# Substitutions in a minibinder against the regulatory protein Spx

The target is the regulatory protein Spx from Bacilli.

Target sequence: MKAKLFTATSNTSCRKAIAWLDEYDIPYEEKNLSTTPITIEEIQEILSLTNEGTEEIISKKAYAIKKLKIDFDALSLPQLYKVIQDNPGVLRLPIIHDGRKLQVGYNDDEIRQFLPRWFRLDQFKQLISLSGNI

Starting binder sequence: MTREEARRRLERIYRFAFKRFLKRNYDKNKSPYEIVDAFLEQEGKRLEDAESDPVFAPLIAAAERRVEQ

Backbone model:
């Protein structure tokens, strides 16, 4: 399965995620939320992969959240979807998933969950061959 | 995506939303049906549709158990 990657412009964690995926040749489809709106179906897919729901994907400390003065715990799902679609800066980004595995934000160790087992073995063999991993 | 996969997705999403709703709106004087009805109304759904819908039917049991303690 091809990974789905949700990003925003001028986001350091998003740049790190892209660099990692490119370095390890992981196929992904990017949607930059600064230029292309997230759909309700995409939000639902992400939420369904969480363990606790909305609180895992919303950045309550973000400037966008403070500016909105919204009580996210009181929103209906249709209201939540509209807020996210109109204000993608409320999301914790990047969001990476393949329909089964989910990572919200960037973490050097957790992003390795997207490596297939055979891919990691292949990279190890290349490192041994003295070709160097630059 | 299969019908079953779509149902499981929606069931998880509504379970999370109902948990939040209970945290804010629990009323010991309301029956489980009244609590679920209020939640579904907020979500733009109807209780009569929910009793036959696998996505929403578990919410009545959750309200009865007060499982979110």
């Amino acid at each position: 399965m091809k990974a789905k990657l949700f990003t925003a412009t001028s986001n350091t964690s998003c740049r790190k995620a892209i660099a990692w995926l490119d370095e390890y040749d992981i196929p992904y489809e990017e949607k930059n939320l600064s230029t292309t709106p997230i759909t309700i179906e995409e939000i639902q897919e992400i939420l369904s992969l969480t363990n606790e729901g909305t609180e895992e994907i919303i950045s309550k400390k973000a400037y966008a959240i403070k500016k909105l003065k919204i009580d996210f715990d009181a929103l209906s799902l249709p209201q939540l979807y509209k807020v996210i679609q109109d204000n993608p800066g409320v999301l914790r980004l990047p969001i990476i998933h393949d329909g089964r595995k989910l990572q919200v934000g960037y973490n050097d160790d957790e992003i390795r969950q997207f490596l297939p087992r055979w891919f990691r073995l292949d990279q190890f063999k290349q490192l041994i061959s003295l070709s160097g991993n630059i | 995506m299969t019908r079953e996969e779509a149902r499981r997705r929606l069931e998880r999403i509504y379970r999370f939303a109902f948990k939040r709703f209970l945290k804010r709106n629990y009323d010991k004087n309301k029956s489980p049906y009244e609590i679920v009805d209020a939640f579904l109304e907020q979500e733009g759904k109807r209780l009569e549709d929910a009793e036959s819908d696998p996505v929403f039917a578990p919410l009545i049991a959750a309200a009865e158990r007060r499982v979110e303690q």

All structures and binding effects described here are computed predictions, not experimental findings.

## Trial 1: I13A/R20L/Q42R

In the starting binder, the first template, I13 rests against target Q44, L47, S48 and L77, R20 hydrogen-bonds to target T54, and Q42 contacts target S76. The I13A/R20L/Q42R variant is predicted to be much less able to bind. No reliable pose emerges, plausibly because both hydrophobic bulk and a positive charge are removed.

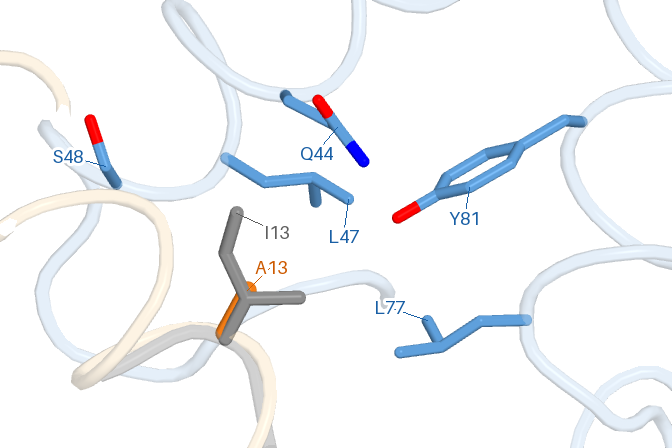
I13A (old side chain gray, new orange) overlaid on the template pose, with target Q44, L47, S48 and L77 in blue. Throughout, dashed lines are the polar contacts of just the one model drawn; the text goes by what most predictions agree on, which may be fewer bonds.

## Trial 2: R12Q/R20Y

Binder R12 hydrogen-bonds to the target backbone at S48 and T50, while R20 lies against target D73. Were the binder to take on R12Q/R20Y, the expected result would be a large loss of binding. The variant cannot be placed with confidence; losing positive charge beside an acidic surface may be responsible.

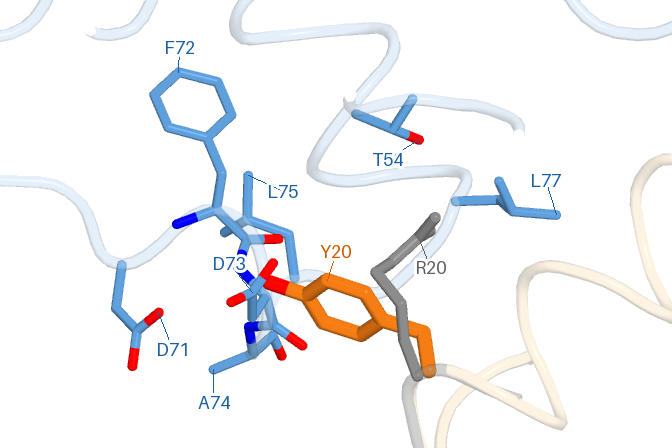
R20Y overlaid on the template pose near target T54, D71 and D73.

## Trial 3: L10M/R20E

Binder L10 only grazes target Q44, and R20 contacts target T54 and D73. In the model, L10M/R20E is strongly unfavorable to binding. No dependable complex forms, perhaps because the glutamate is repelled by target D73.

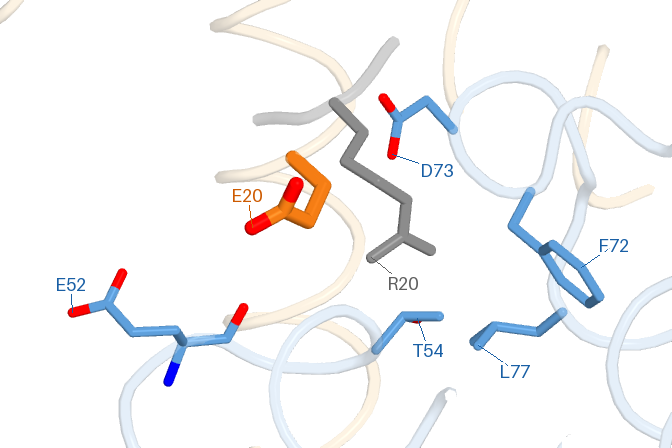
R20E near target E52, T54 and D73.

## Trial 4: L10D/E43P

Alongside L10 at the interface edge, this trial changes binder E43, which contacts target S76 and L77 and hydrogen-bonds to the L77 backbone. The L10D/E43P variant is predicted to bind far less well. Its pose is uncertain. Proline cannot supply that side-chain bond, and either substitution could destabilize a binder helix.

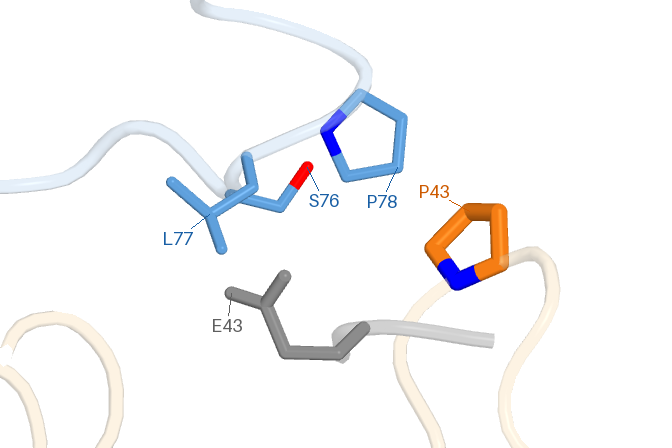
E43P overlaid on the template pose beside target S76, L77 and P78.

## Trial 5: R9A/L10Y/R20K/R24K

Binder R9 and R24 form salt bridges with target E45 and D71, respectively; L10 brushes target Q44, and R20 bonds to target T54. With R9A/L10Y/R20K/R24K, the expected result is a loss of binding. Both lysines keep the arginines' contacts and Y10 still skims Q44, but A9 retains only a faint contact with target S48. The missing E45 bridge is a likely contributor.

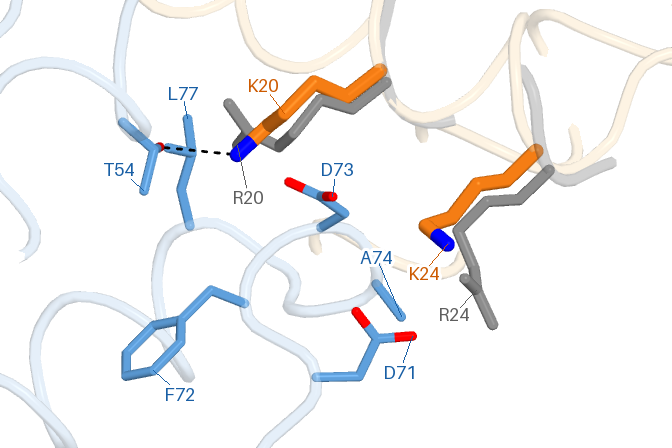
R20K/R24K near target T54, D71, D73 and A74.

## Trial 6: L10S/E43A

Binder L10 lightly meets target Q44, and E43 bonds to the backbone of target L77. Placed in the template, L10S/E43A appears highly unfavorable to predicted binding. No credible pose results. Alanine suits a helix, so the lost E43 bond or the lost leucine may matter even without a proline.

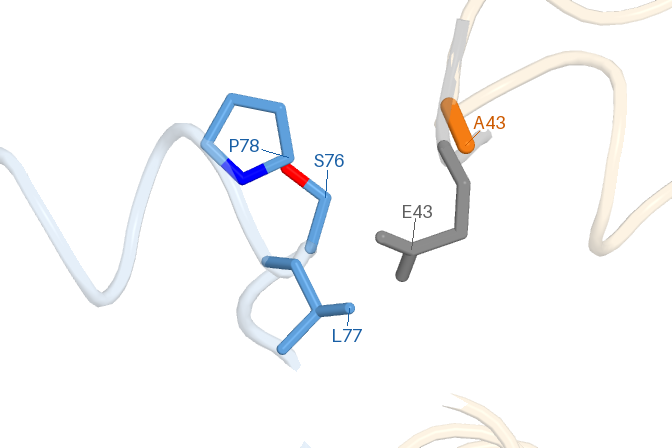
E43A beside target S76, L77 and P78.

## Trial 7: R9H/L10H/Q42M

Binder R9 lies along target Q44, E45 and S48, L10 grazes Q44, and Q42 touches target S76. The R9H/L10H/Q42M variant is predicted to be less able to bind. H10 gains a hydrogen bond to Q44 and M42 still meets S76, but H9 reaches only S48. The shorter, mostly neutral histidine probably cannot replace the salt bridge to E45.

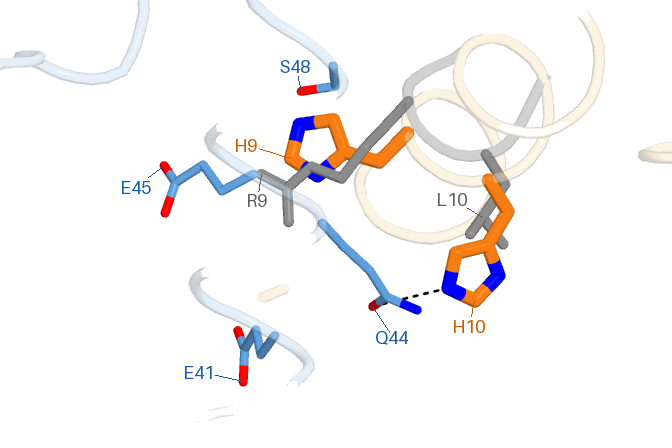
R9H/L10H near target Q44, E45 and S48.

## Trial 8: F16L/Q42H

Binder F16 covers the target loop at N51, E52 and G53, and Q42 rests on target S76. Were the binder to adopt F16L/Q42H, the predicted result would be improved binding. L16 gives up N51, while H42 adds hydrogen bonds to the target backbone at A74 and S76. These bonds may explain the gain, although neither substitution is tested alone. This variant becomes the template.

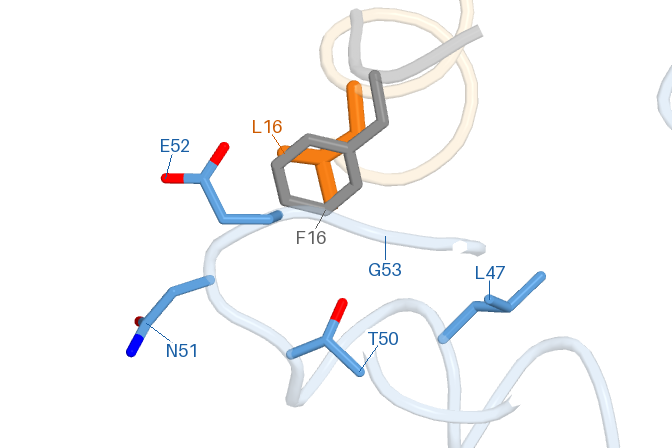
F16L beside target N51, E52 and G53.

## Trial 9: L16K/K19Q/R20Y/R24V

Binder L16 contacts target E52 and G53. K19 forms a salt bridge with target E52, R20 now with E55 and D73, and R24 with D71. The model finds L16K/K19Q/R20Y/R24V very unfavorable to binding. No trustworthy pose remains, suggesting that a lysine at 16 cannot make up for those bridges.

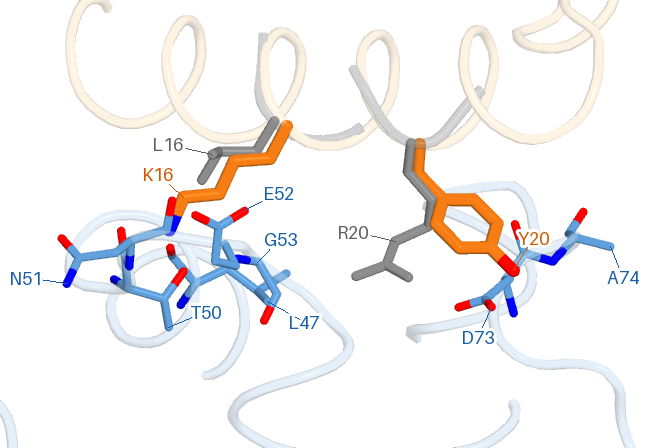
R20Y and L16K overlaid on the template pose near target E52, G53 and D73.

## Trial 10: R9A/L10A/K19P/E43I

Binder R9 and K19 pair with target E45 and E52, L10 skims target Q44, and E43 bonds to the target L77 backbone. The R9A/L10A/K19P/E43I variant is expected to bind much more weakly. It has no convincing pose. The new side chains cannot make those polar contacts, and proline may distort the first helix.

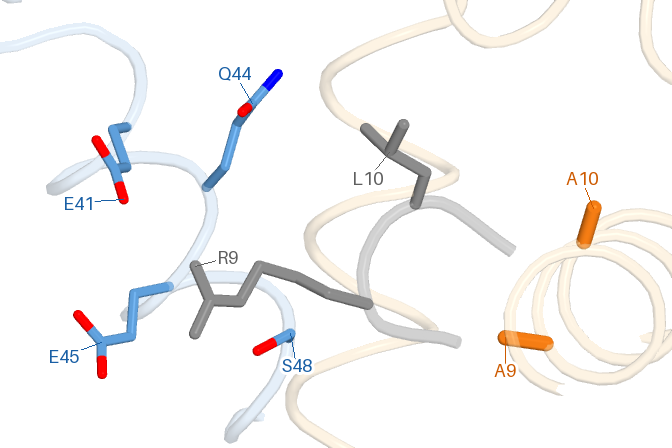
R9A/L10A overlaid on the template pose near target Q44, E45 and S48.

## Trial 11: R20L/R24F

Binder R20 and R24 engage target E55, D71 and D73. With R20L/R24F, the computed result is a large loss of binding. The variant is not reliably docked, probably because hydrophobic side chains offer these carboxylates no partner.

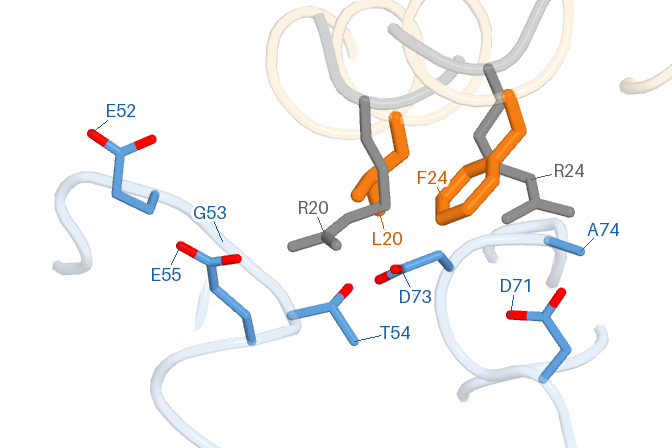
R20L/R24F overlaid on the template pose near target E55, D71 and D73.

## Trial 12: R9L/Y14R

Binder R9 bridges to target E45, and Y14 leans on target L77. In the template, R9L/Y14R is predicted to be strongly unfavorable to binding. L9 still contacts target Q44, E45 and S48 but forms no salt bridge, and R14 makes no stable contact. An added contact between binder R20 and target T54 apparently does not offset these losses.

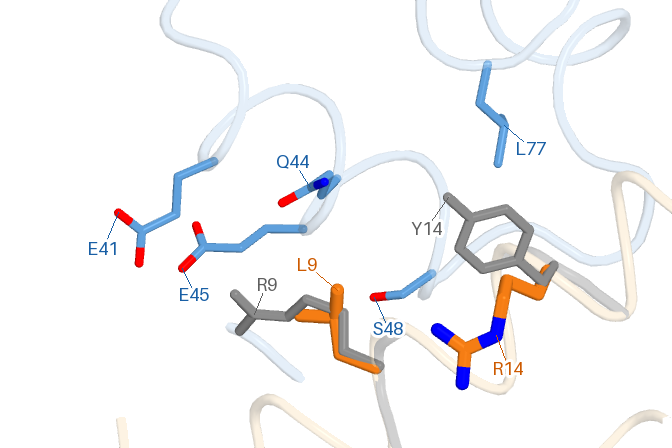
R9L/Y14R near target Q44, E45, S48 and L77.

## Trial 13: R12K/L16F/E41R

Binder R12 bonds to the target backbone at S48 and T50, L16 touches target E52 and G53, and binder E41 has no lasting target contact. The R12K/L16F/E41R variant is predicted to bind about as well as the template, which is retained. K12 preserves the backbone bonds, F16 regains target N51, R41 makes no contact, and binder R20 loses its bridge to target E55. Position 16 seems to accept either hydrophobic residue.

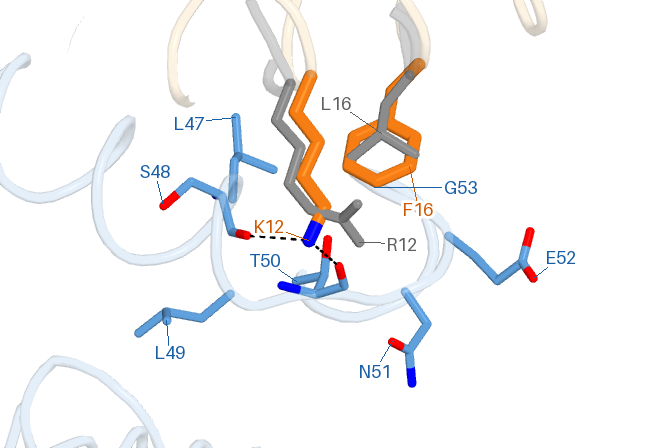
L16F and R12K near target S48, T50, N51, E52 and G53.

## Trial 14: A6R/R12K/E64K

Binder A6 and E64 make no stable target contact, while R12 bonds to target S48 and T50. Were the binder to take on A6R/R12K/E64K, binding would be expected to improve. R6 brushes target E41 and Q44, K12 keeps the backbone bonds, and binder L10 settles against Q44. K64 makes no contact, but the added positive charge may suit this acidic face. All three substitutions enter the template.

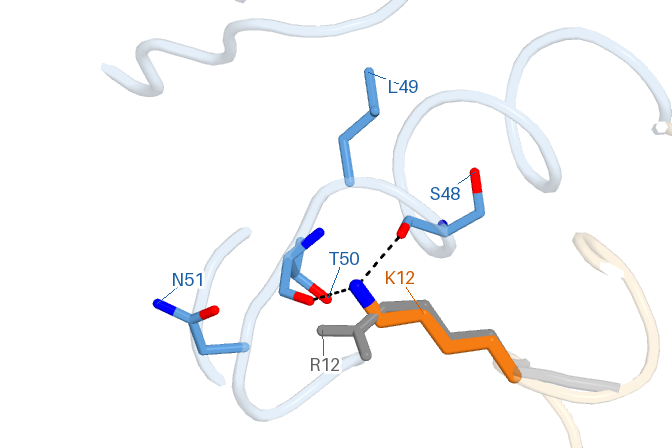
R12K beside target S48 and T50.

## Trial 15: I13G/L16F/K30A/Y33A

Binder I13 sits against target Q44, L47, S48 and L77, and L16 touches target E52; K30 and Y33 have no steady partner on the target. I13G/L16F/K30A/Y33A appears highly unfavorable to modelled binding. G13 only grazes L77, binder A17 and E43 lose their packing against it, and L10 leaves Q44. Broader loop coverage by F16 and new contacts from binder M1 and R20 do not compensate. Glycine probably leaves a cavity and weakens the helix.

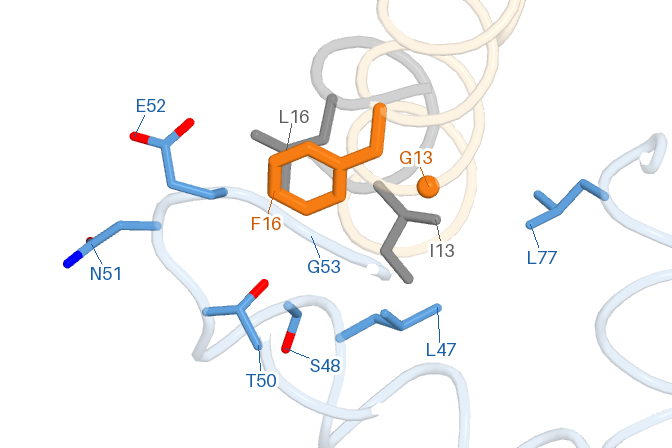
L16F and I13G near target L47, S48, E52 and L77.

## Trial 16: F21W/K30L/E41R/P58V

None of binder F21, K30, E41 and P58 contacts the target steadily. The F21W/K30L/E41R/P58V variant is predicted to be better able to bind, and becomes the template. The new side chains also stay off the target. Binder R20 gains packing on target E55 and R24 a bridge to D73, while binder L10 loses target Q44, R24 loses A74, and H42 loses its A74 bond. These shifts do not clearly explain the gain, which may arise within the binder's fold.

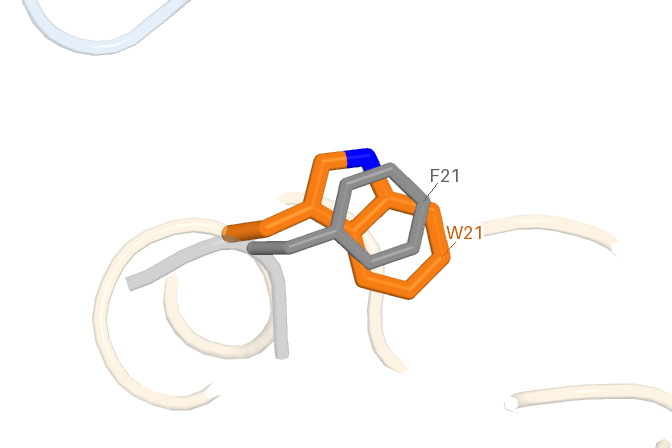
F21W, with no target residue close enough to be drawn.

## Trial 17: K12Q/I13Q

Binder K12 bonds to the target backbone at S48 and T50, and I13 contacts target Q44, L47, S48 and L77. With K12Q/I13Q, the predicted result is a large loss of binding. No pose is well supported. Glutamine removes the charge at 12 and is likely too polar for the leucines facing 13.

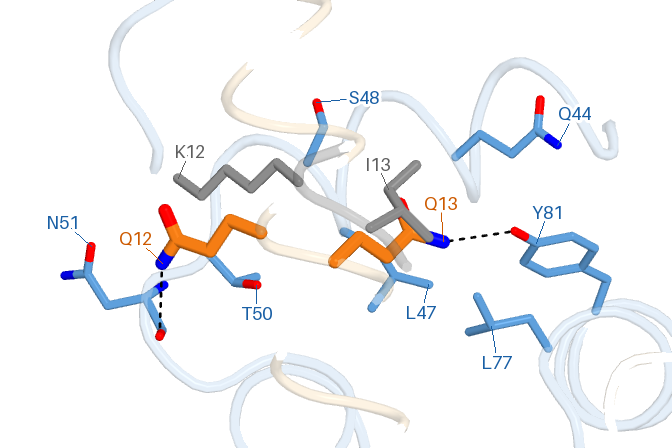
I13Q and K12Q overlaid on the template pose near target L47, S48, T50 and L77.

## Final design and interface preferences

The best design comes from trial 16 and carries A6R/R12K/F16L/F21W/K30L/E41R/Q42H/P58V/E64K. It is predicted to bind far better than the starting binder, with a confidently modelled interface.

Final binder sequence: MTREERRRRLEKIYRLAFKRWLKRNYDKNLSPYEIVDAFLRHEGKRLEDAESDPVFAVLIAAAKRRVEQ

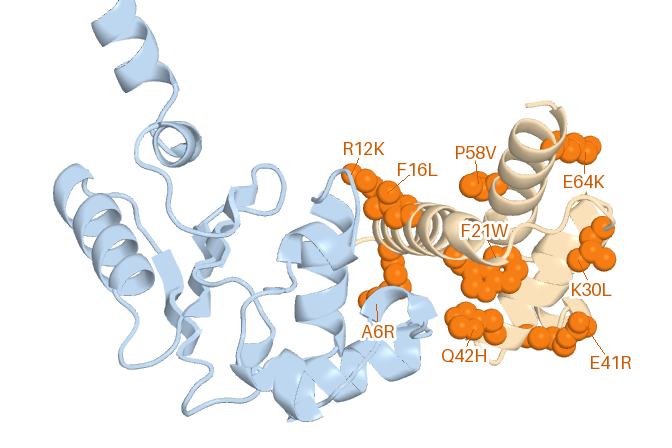
The final complex, with the target pale blue, the binder pale orange and side chains that differ from the start as orange spheres.

Substitutions are always tested in combination, so preferences at single positions are inferences. The predictions favor a hydrophobic center on the binder's first helix: I13 against target L47 and L77, Y14 and A17 against L77, and leucine or phenylalanine at 16 over target E52 and G53.

Around this center they favor long, positive side chains: binder R9 for target E45, K19 for E52, R20 for E55 and D73, and R24 for D71 and D73. Either lysine or arginine at 12 can bond to the target backbone at S48 and T50. On the second helix, they favor binder H42 beside target S76 and E43 bonded to the target L77 backbone.

The predictions argue against small or polar residues at 13, neutral or acidic replacements for the basic residues, loss of Y14 or E43, and proline within the contacting helices. Every variant that replaces binder L10 also fares worse in the model, so that leucine is best kept despite its marginal contact with the target.